Student: Which surface does the binder cover on this bacterial family 2 glycosyltransferase?

The target is MNKENYVKGLVSIITPCYNGERFIKETIDSVESQTYPNWEMLIIDDGSTDNSEKIVNQYVERDSRIKLIKQKNAGSAAARNNGIRHAQGQYIALLDSDDIWLPEFLNDQIGFMSENKAFCVCSSYRRIDENSDETLSPVIAKPV

The starting minibinder is GKSIKYNIEDFSKPQIIMERAPENYPPIIFRFPDGSEETTEVPEELAGKLLTPEELAELIDEIEKEQLKLLEKYIEKLNQ

Computed backbone of the complex, before any changes:
Amino acid sequence: MNKENYVKGLVSIITPCYNGERFIKETIDSVESQTYPNWEMLIIDDGSTDNSEKIVNQYVERDSRIKLIKQKNAGSAAARNNGIRHAQGQYIALLDSDDIWLPEFLNDQIGFMSENKAFCVCSSYRRIDENSDETLSPVIAKPV
Amino acid sequence: GKSIKYNIEDFSKPQIIMERAPENYPPIIFRFPDGSEETTEVPEELAGKLLTPEELAELIDEIEKEQLKLLEKYIEKLNQ
Repeated sequence: MNKENYVKGLVSIITPCYNGERFIKETIDSVESQTYPNWEMLIIDDGSTDNSEKIVNQYVERDSRIKLIKQKNAGSAAARNNGIRHAQGQYIALLDSDDIWLPEFLNDQIGFMSENKAFCVCSSYRRIDENSDETLSPVIAKPV
Repeated sequence: GKSIKYNIEDFSKPQIIMERAPENYPPIIFRFPDGSEETTEVPEELAGKLLTPEELAELIDEIEKEQLKLLEKYIEKLNQ
């Protein structure tokens, strides 16, 4: 694989999805709200049997940065790996189908990586549920 | 309770962003809520090369394992 084949500055967001109808809309909305605009979102439908595909397709039709990849159910790691194989961006970012990024997340993380010359950043945040007023975390994870 | 003790469930899943074609030996940085950082090096067999999707996937798995170990230490420190 050649370094020059990756799209410079593009973040490939990899989102495995299996029966994600409850949260996938909010997750995608959080990506569309990013202040860092240079992304593609690869949603890997891992054989969902609920309304996940229908919901995702509405976004695919209106935002060309969002793509749906379908596969037979094989588990989240396999779906993640399939997404990586399709990614075109310089960066890989992992986002679960029930997590929400605040608008500054990508810009802050990409800036951090550039400033520190980091190959990879792995961040842990305090969880904020819907009943919490803590707004300092850039990631909101929903209960399953 | 009388005192607050933190556990794994109080923290988000690891949020990973990775550059696919690292030059030289750039660091892997783990960030925690108080702004503290831990740094590890890219495994020597992967340093300075273009990574295949399979190598990236294996590295992600290792980063997640390391993050959990570091997060457990971080939590232990908070609970002291």

Tutor: It covers several exposed strands and their flanking helices and loops. Binder strands pair with the target's strands, while a binder helix lies alongside. All structures and binding effects here are computed estimates, untested by experiment.

Student: Is the binder's Pro53→Phe, Ile63→Ala variant going to bind worse?

Tutor: No, about equally, by prediction. Phe53 adds the target's Ile84 to proline's contact with Arg85, while the smaller Ala63 nearly loses the target's Cys120 and Cys122. The effects may cancel. We keep the starting design, as a variant is carried forward only if it improves on the best design so far.

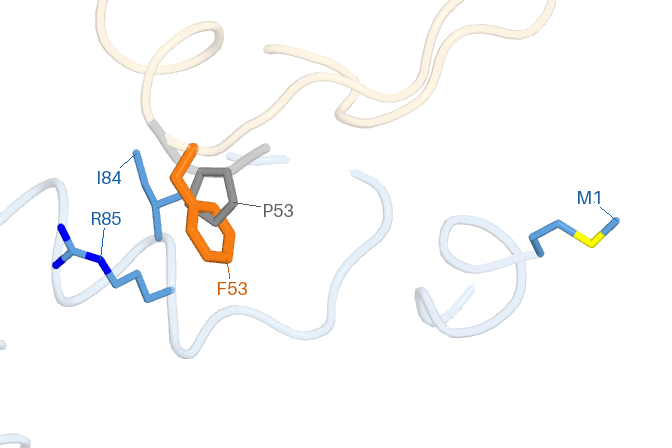
Pro53→Phe near target Ile84 and Arg85, with the old side chain gray, the new one orange and target residues blue. Here and below, any dashes link polar atoms that lie close in one sampled model; the text goes by what most predictions agree on, which may be fewer bonds.

Student: Any benefit from Gln15→Trp, Ile17→Met, Pro27→Tyr and Phe32→His?

Tutor: No predicted benefit, no harm. Trp15 gives up glutamine's hydrogen bonds to target Asp99 and Trp101 but still lies against Phe105. Flexible Met17 reaches further among the target's hydrophobic residues, and Tyr27 adds backbone bonds, which may compensate. His32 stays peripheral.

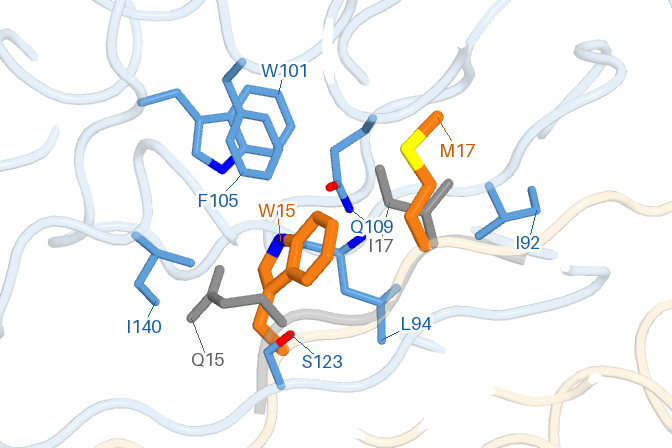
Ile17→Met and Gln15→Trp near target Trp101, Phe105 and Gln109.

Student: In which direction do Pro22→Val and Leu50→Met push binding?

Tutor: Nowhere; predicted binding stays put. Val22 retains the nonpolar contact with target Phe119, and Met50 trades the target's Lys3 for nearby Asn2 and Tyr6.

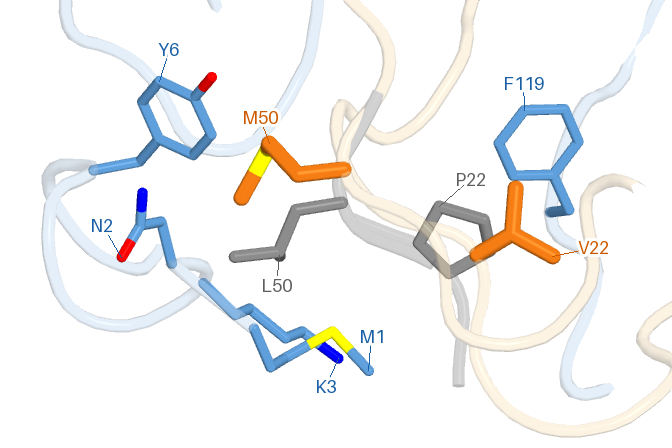
Leu50→Met and Pro22→Val near target Asn2, Lys3, Tyr6 and Phe119.

Student: With Ile17→Ala, Pro22→Thr, Phe32→Ile and Leu71→Pro, would you call the binder stronger or weaker?

Tutor: Far weaker in the prediction, with no reliable bound arrangement to inspect. Alanine may leave a hollow where Ile17 meets target Tyr91, Ala93 and Met113, and Pro71 could disrupt the binder's helix. Neither is isolated as the cause.

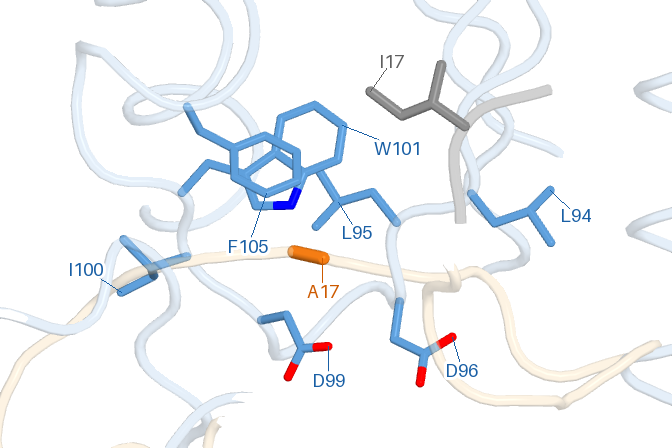
Ile17→Ala, laid onto the earlier design's pose, with target Leu94, Trp101 and Phe105.

Student: How would Glu54→Ile and Gln67→Arg change the interaction?

Tutor: They likely wouldn't, according to the model. Position 54 hardly reaches the target, and Arg67, also long and polar, preserves glutamine's contact with target Cys122 and hydrogen bond to Ser124.

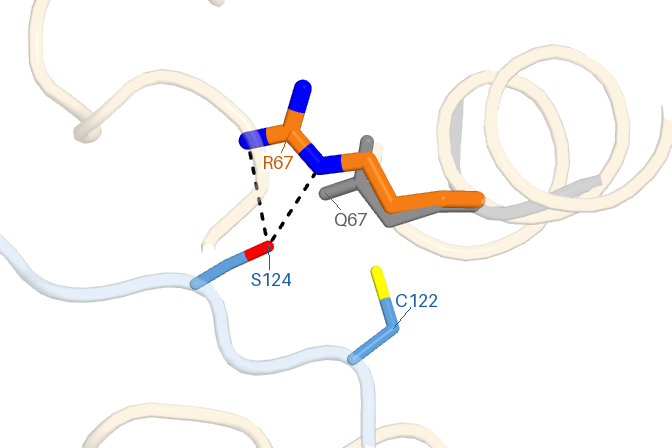
Gln67→Arg beside target Cys122 and Ser124.

Student: Will Phe11→Val, Gln15→Leu, Arg31→Tyr and Leu71→His make it bind worse?

Tutor: Yes, far worse, by prediction. Leu15 loses the hydrogen bonds to target Asp99 and Trp101, and Tyr31 the one to Gln109. Binder residues 9, 10 and 12 also lose backbone bonds to target Arg127 and Tyr125. Since the Trp15 variant tolerates losing glutamine's bonds, the loosened loop may matter more.

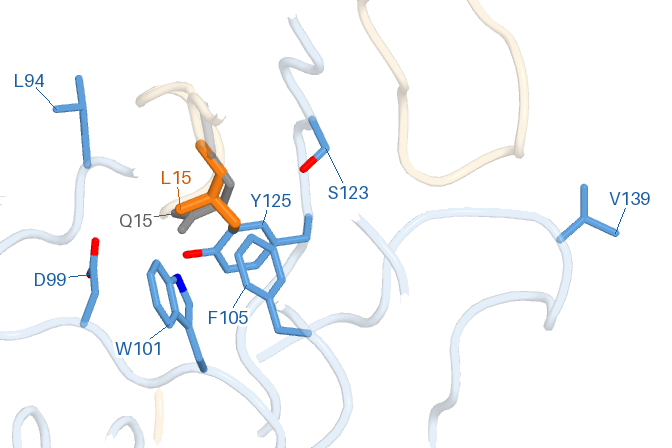
Gln15→Leu near target Asp99, Trp101, Phe105 and Tyr125.

Student: Any benefit from Glu9→Arg and Pro33→Lys?

Tutor: None; the pair is a large predicted liability. Arg9 loses the backbone bond to target Arg127, and Lys33 abandons proline's seat against target Ser124, Tyr125 and Arg126. Two new positive charges may suit this arginine-bearing loop poorly.

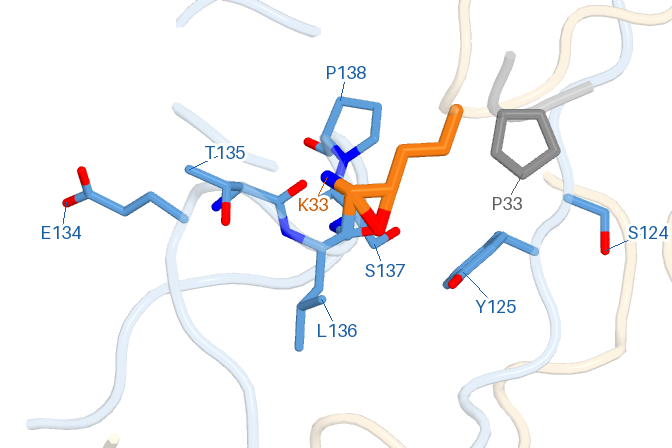
Pro33→Lys near target Ser124 and Tyr125.

Student: Which way do Arg20→Val and Leu51→His push binding?

Tutor: Neither way, in the model. Val20 cannot make arginine's hydrogen bonds to the backbone of target Ala87 and Gly89, but it keeps its own backbone pairing with Gln90. His51 gains a backbone bond to target Met1, perhaps offsetting the loss.

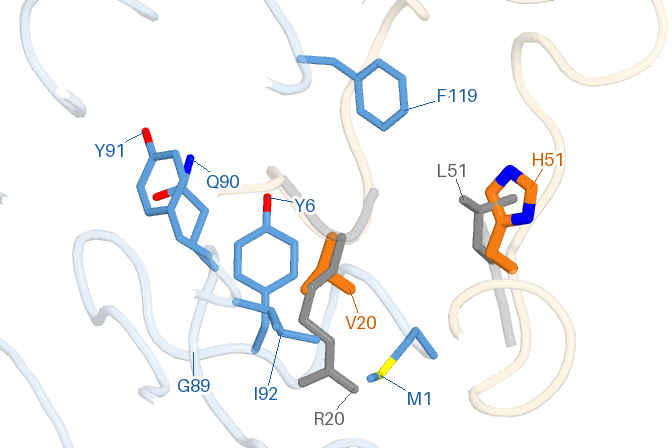
Arg20→Val and Leu51→His near target Met1, Gly89, Gln90 and Ile92.

Student: Stronger or weaker with Ser12→Ile, Gln15→Phe, Arg31→Met and Thr52→Phe?

Tutor: Predicted to be weaker. Ile12 lacks the hydroxyl that bonds to target Tyr125's backbone. Phe15 merely rests against target Asp99 and Trp101, Met31 drops the bond to Gln109, and Phe52 makes no lasting contact. The combined loss of polar bonds may be the cost.

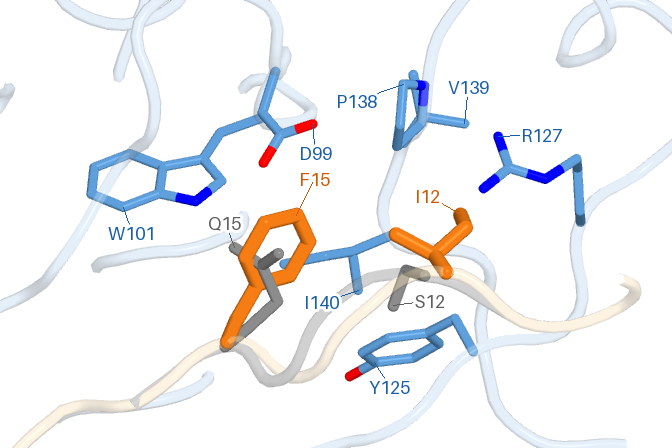
Gln15→Phe and Ser12→Ile near target Asp99, Trp101, Tyr125 and Arg127.

Student: How would Glu9→Phe and Glu54→Ile change the interaction?

Tutor: They are expected to weaken it. Binder residues 9 and 10 lose their backbone bonds to target Arg127, and the binder's Tyr6 and Phe11 leave target Arg126. Ile54 appears in an earlier neutral variant, so suspicion falls on Phe9.

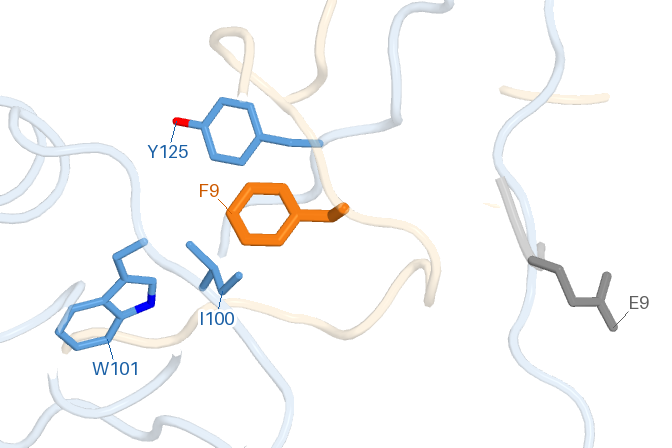
Glu9→Phe, with the old binder laid onto the new pose, near target Ile100, Trp101 and Tyr125.

Student: Is the Arg20→Lys, Pro27→Lys variant going to bind worse?

Tutor: No, better, the prediction says, and it becomes the best design so far. Lys20 keeps the bond to target Ala87's backbone, though not Gly89's. Unlike proline, Lys27 has a backbone NH to donate, and it adds pairing with target Cys120, plus a bond to Asn116's backbone. That may help, but the neutral Tyr27 variant also gains pairing, so credit stays with both substitutions.

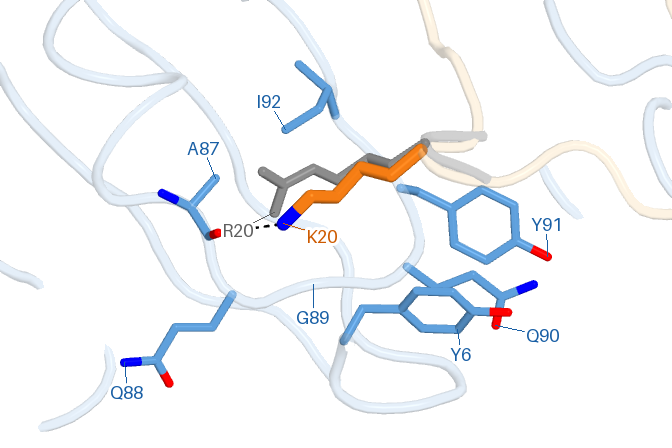
Arg20→Lys near target Ala87, Gly89, Gln90 and Ile92.

Student: Building on those lysines, any benefit from Pro33→Val and Ala57→Gln?

Tutor: None; they are a predicted liability. Gln57 reaches target Asn81, but Val33 loses proline's packing on the target's 124–126 stretch, and the binder's Glu9 lets go of target Arg127. Proline's rigid ring may help organize this region.

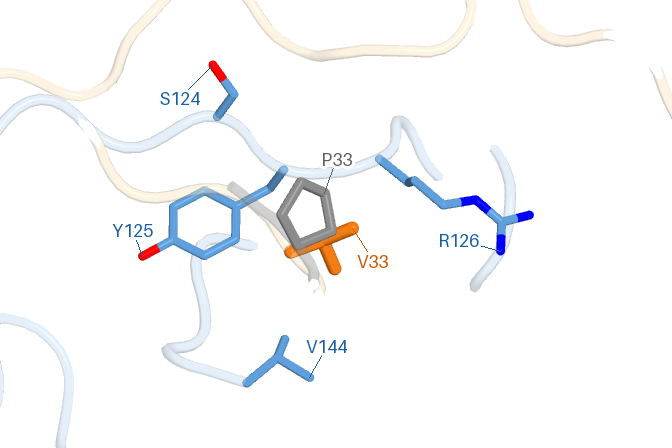
Pro33→Val near target Ser124, Tyr125 and Arg126.

Student: In which direction do Glu19→Asn, Pro33→Glu, Pro53→Gly and Ala57→Pro push binding?

Tutor: Downward, in the model, even though Asn19 bonds to target Gln90 and Glu33 forms a salt bridge with Arg126. Gly53 loses target Arg85, and the binder's Arg31 loses backbone pairing with target Ser124. Glycine and a new proline may also unsettle the binder's helix.

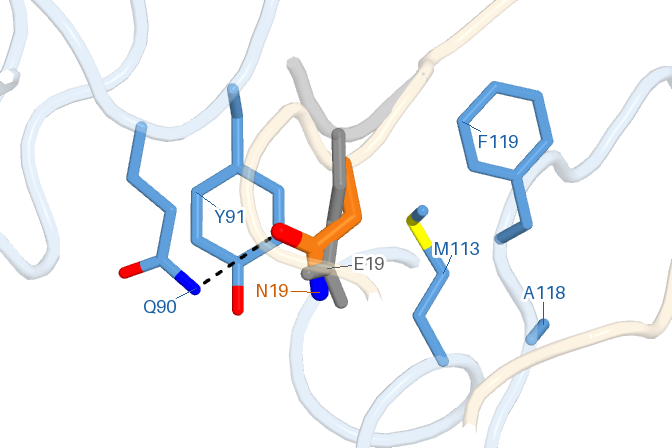
Glu19→Asn near target Gln90, Tyr91 and Phe119.

Student: Stronger or weaker with Glu9→Gly, Glu23→Ala, Ile29→Val and Pro33→Phe?

Tutor: Weaker, by prediction. Gly9 loses the bond to target Arg127, the shorter Val29 no longer reaches Asn116 or Ala118, and Phe33 misses Ser124. Position 23 has little contact to lose. Several small losses may add up.

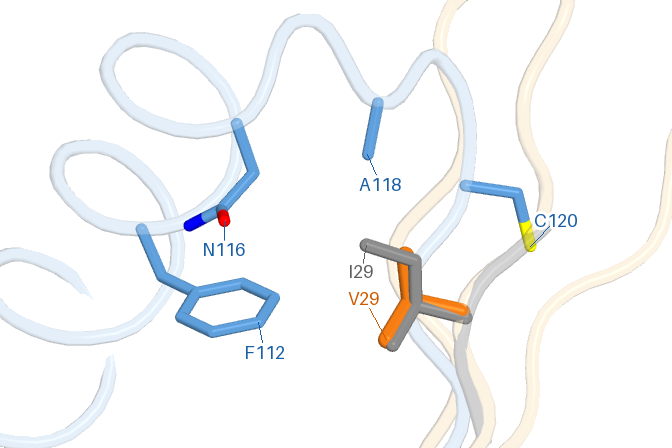
Ile29→Val near target Phe112, Asn116 and Ala118.

Student: How would Lys13→Pro and Gln67→His change the interaction?

Tutor: The model suggests they wouldn't. Pro13 gives up most of lysine's contact with target Asp96, while His67 keeps the Cys122 contact and Ser124 hydrogen bond. Lysine's charge seems dispensable here.

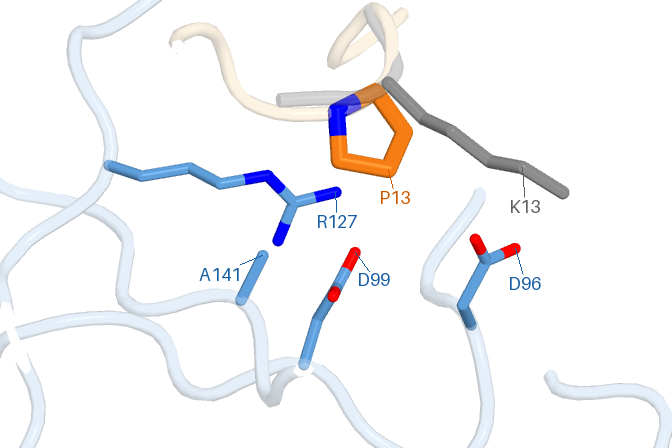
Lys13→Pro near target Asp96, Asp99 and Arg127.

Student: Will Asp10→Arg, Ile16→Leu, Glu37→Asp and Glu64→Ser make it bind worse?

Tutor: No, about equally, as modeled. Arg10 and Leu16 keep their backbone bonds to target Arg127 and Leu94, which may explain the tolerance. Ser64 loses a salt bridge to target Arg80, and Asp37 withdraws from Phe112, without evident net cost.

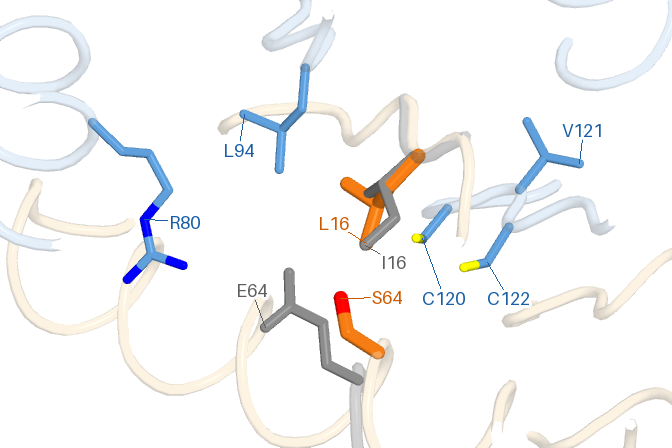
Ile16→Leu and Glu64→Ser near target Arg80, Leu94, Cys120 and Cys122.

Student: Any benefit from Ser12→Thr, Lys13→Pro, Glu19→Leu and Tyr25→Ser?

Tutor: Yes, a predicted benefit, so all four are carried forward. Thr12 preserves the hydroxyl bond to target Tyr125's backbone and adds contact with Ala141. Leu19 lays a nonpolar side chain against target Tyr91 and Phe119 and also reaches Gln90. Ser25 gains backbone pairing with Phe119, while Pro13 makes only glancing contacts. Extra pairing and packing plausibly help, though no single substitution can claim the gain.

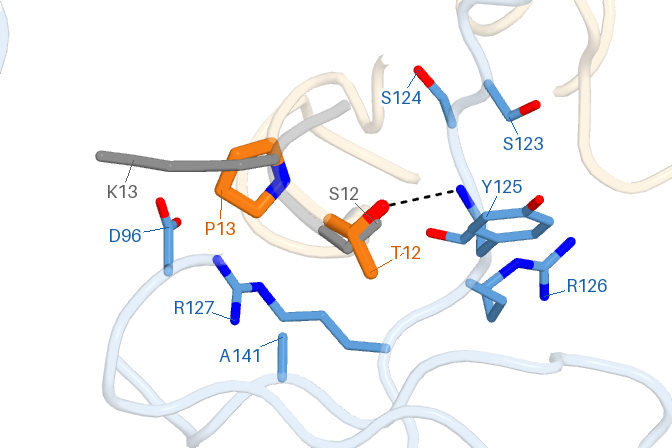
Ser12→Thr and Lys13→Pro near target Asp96, Tyr125, Arg127 and Ala141.

Student: Which design is best overall?

Tutor: That one, predicted to bind far better than the start, with a confidently modeled interface. It carries Ser12→Thr, Lys13→Pro, Glu19→Leu, Arg20→Lys, Tyr25→Ser and Pro27→Lys.

Its sequence is GKSIKYNIEDFTPPQIIMLKAPENSPKIIFRFPDGSEETTEVPEELAGKLLTPEELAELIDEIEKEQLKLLEKYIEKLNQ

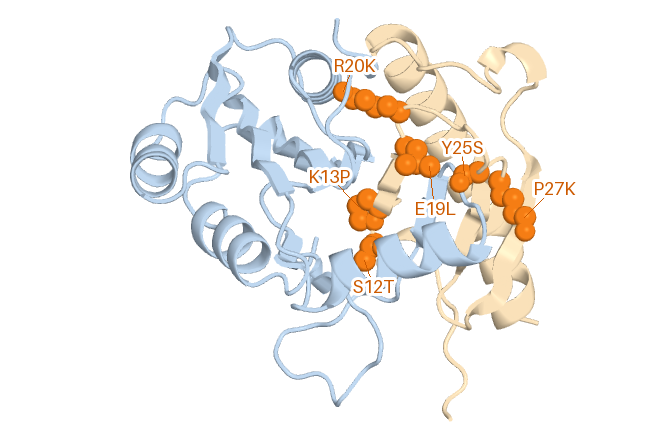
The final complex, with the target pale blue, the binder pale orange and side chains that differ from the start as orange spheres.

Student: So what does this target want from a binder?

Tutor: The predictions favor backbone pairing, from binder residues 15–20 and 25–31 to the target's 90–94 and 117–124 stretches, and from the binder's 9–12 loop to target Tyr125 and Arg127. Around that, they favor sizeable hydrophobic side chains at binder positions 16–19 and 28–30, facing target residues such as Tyr91, Leu94, Phe112 and Phe119. The best design also has a small hydroxyl side chain at 12, serine at 25 and lysines at 20 and 27, while 67 accepts several hydrogen-bonding residues.

Keep the binder's Glu9, Arg31 and Pro33, since every variant replacing one fares worse, though always alongside other substitutions. Be wary of shrinking Ile17, putting prolines inside the helix, or gaining a side-chain contact at the expense of backbone pairing.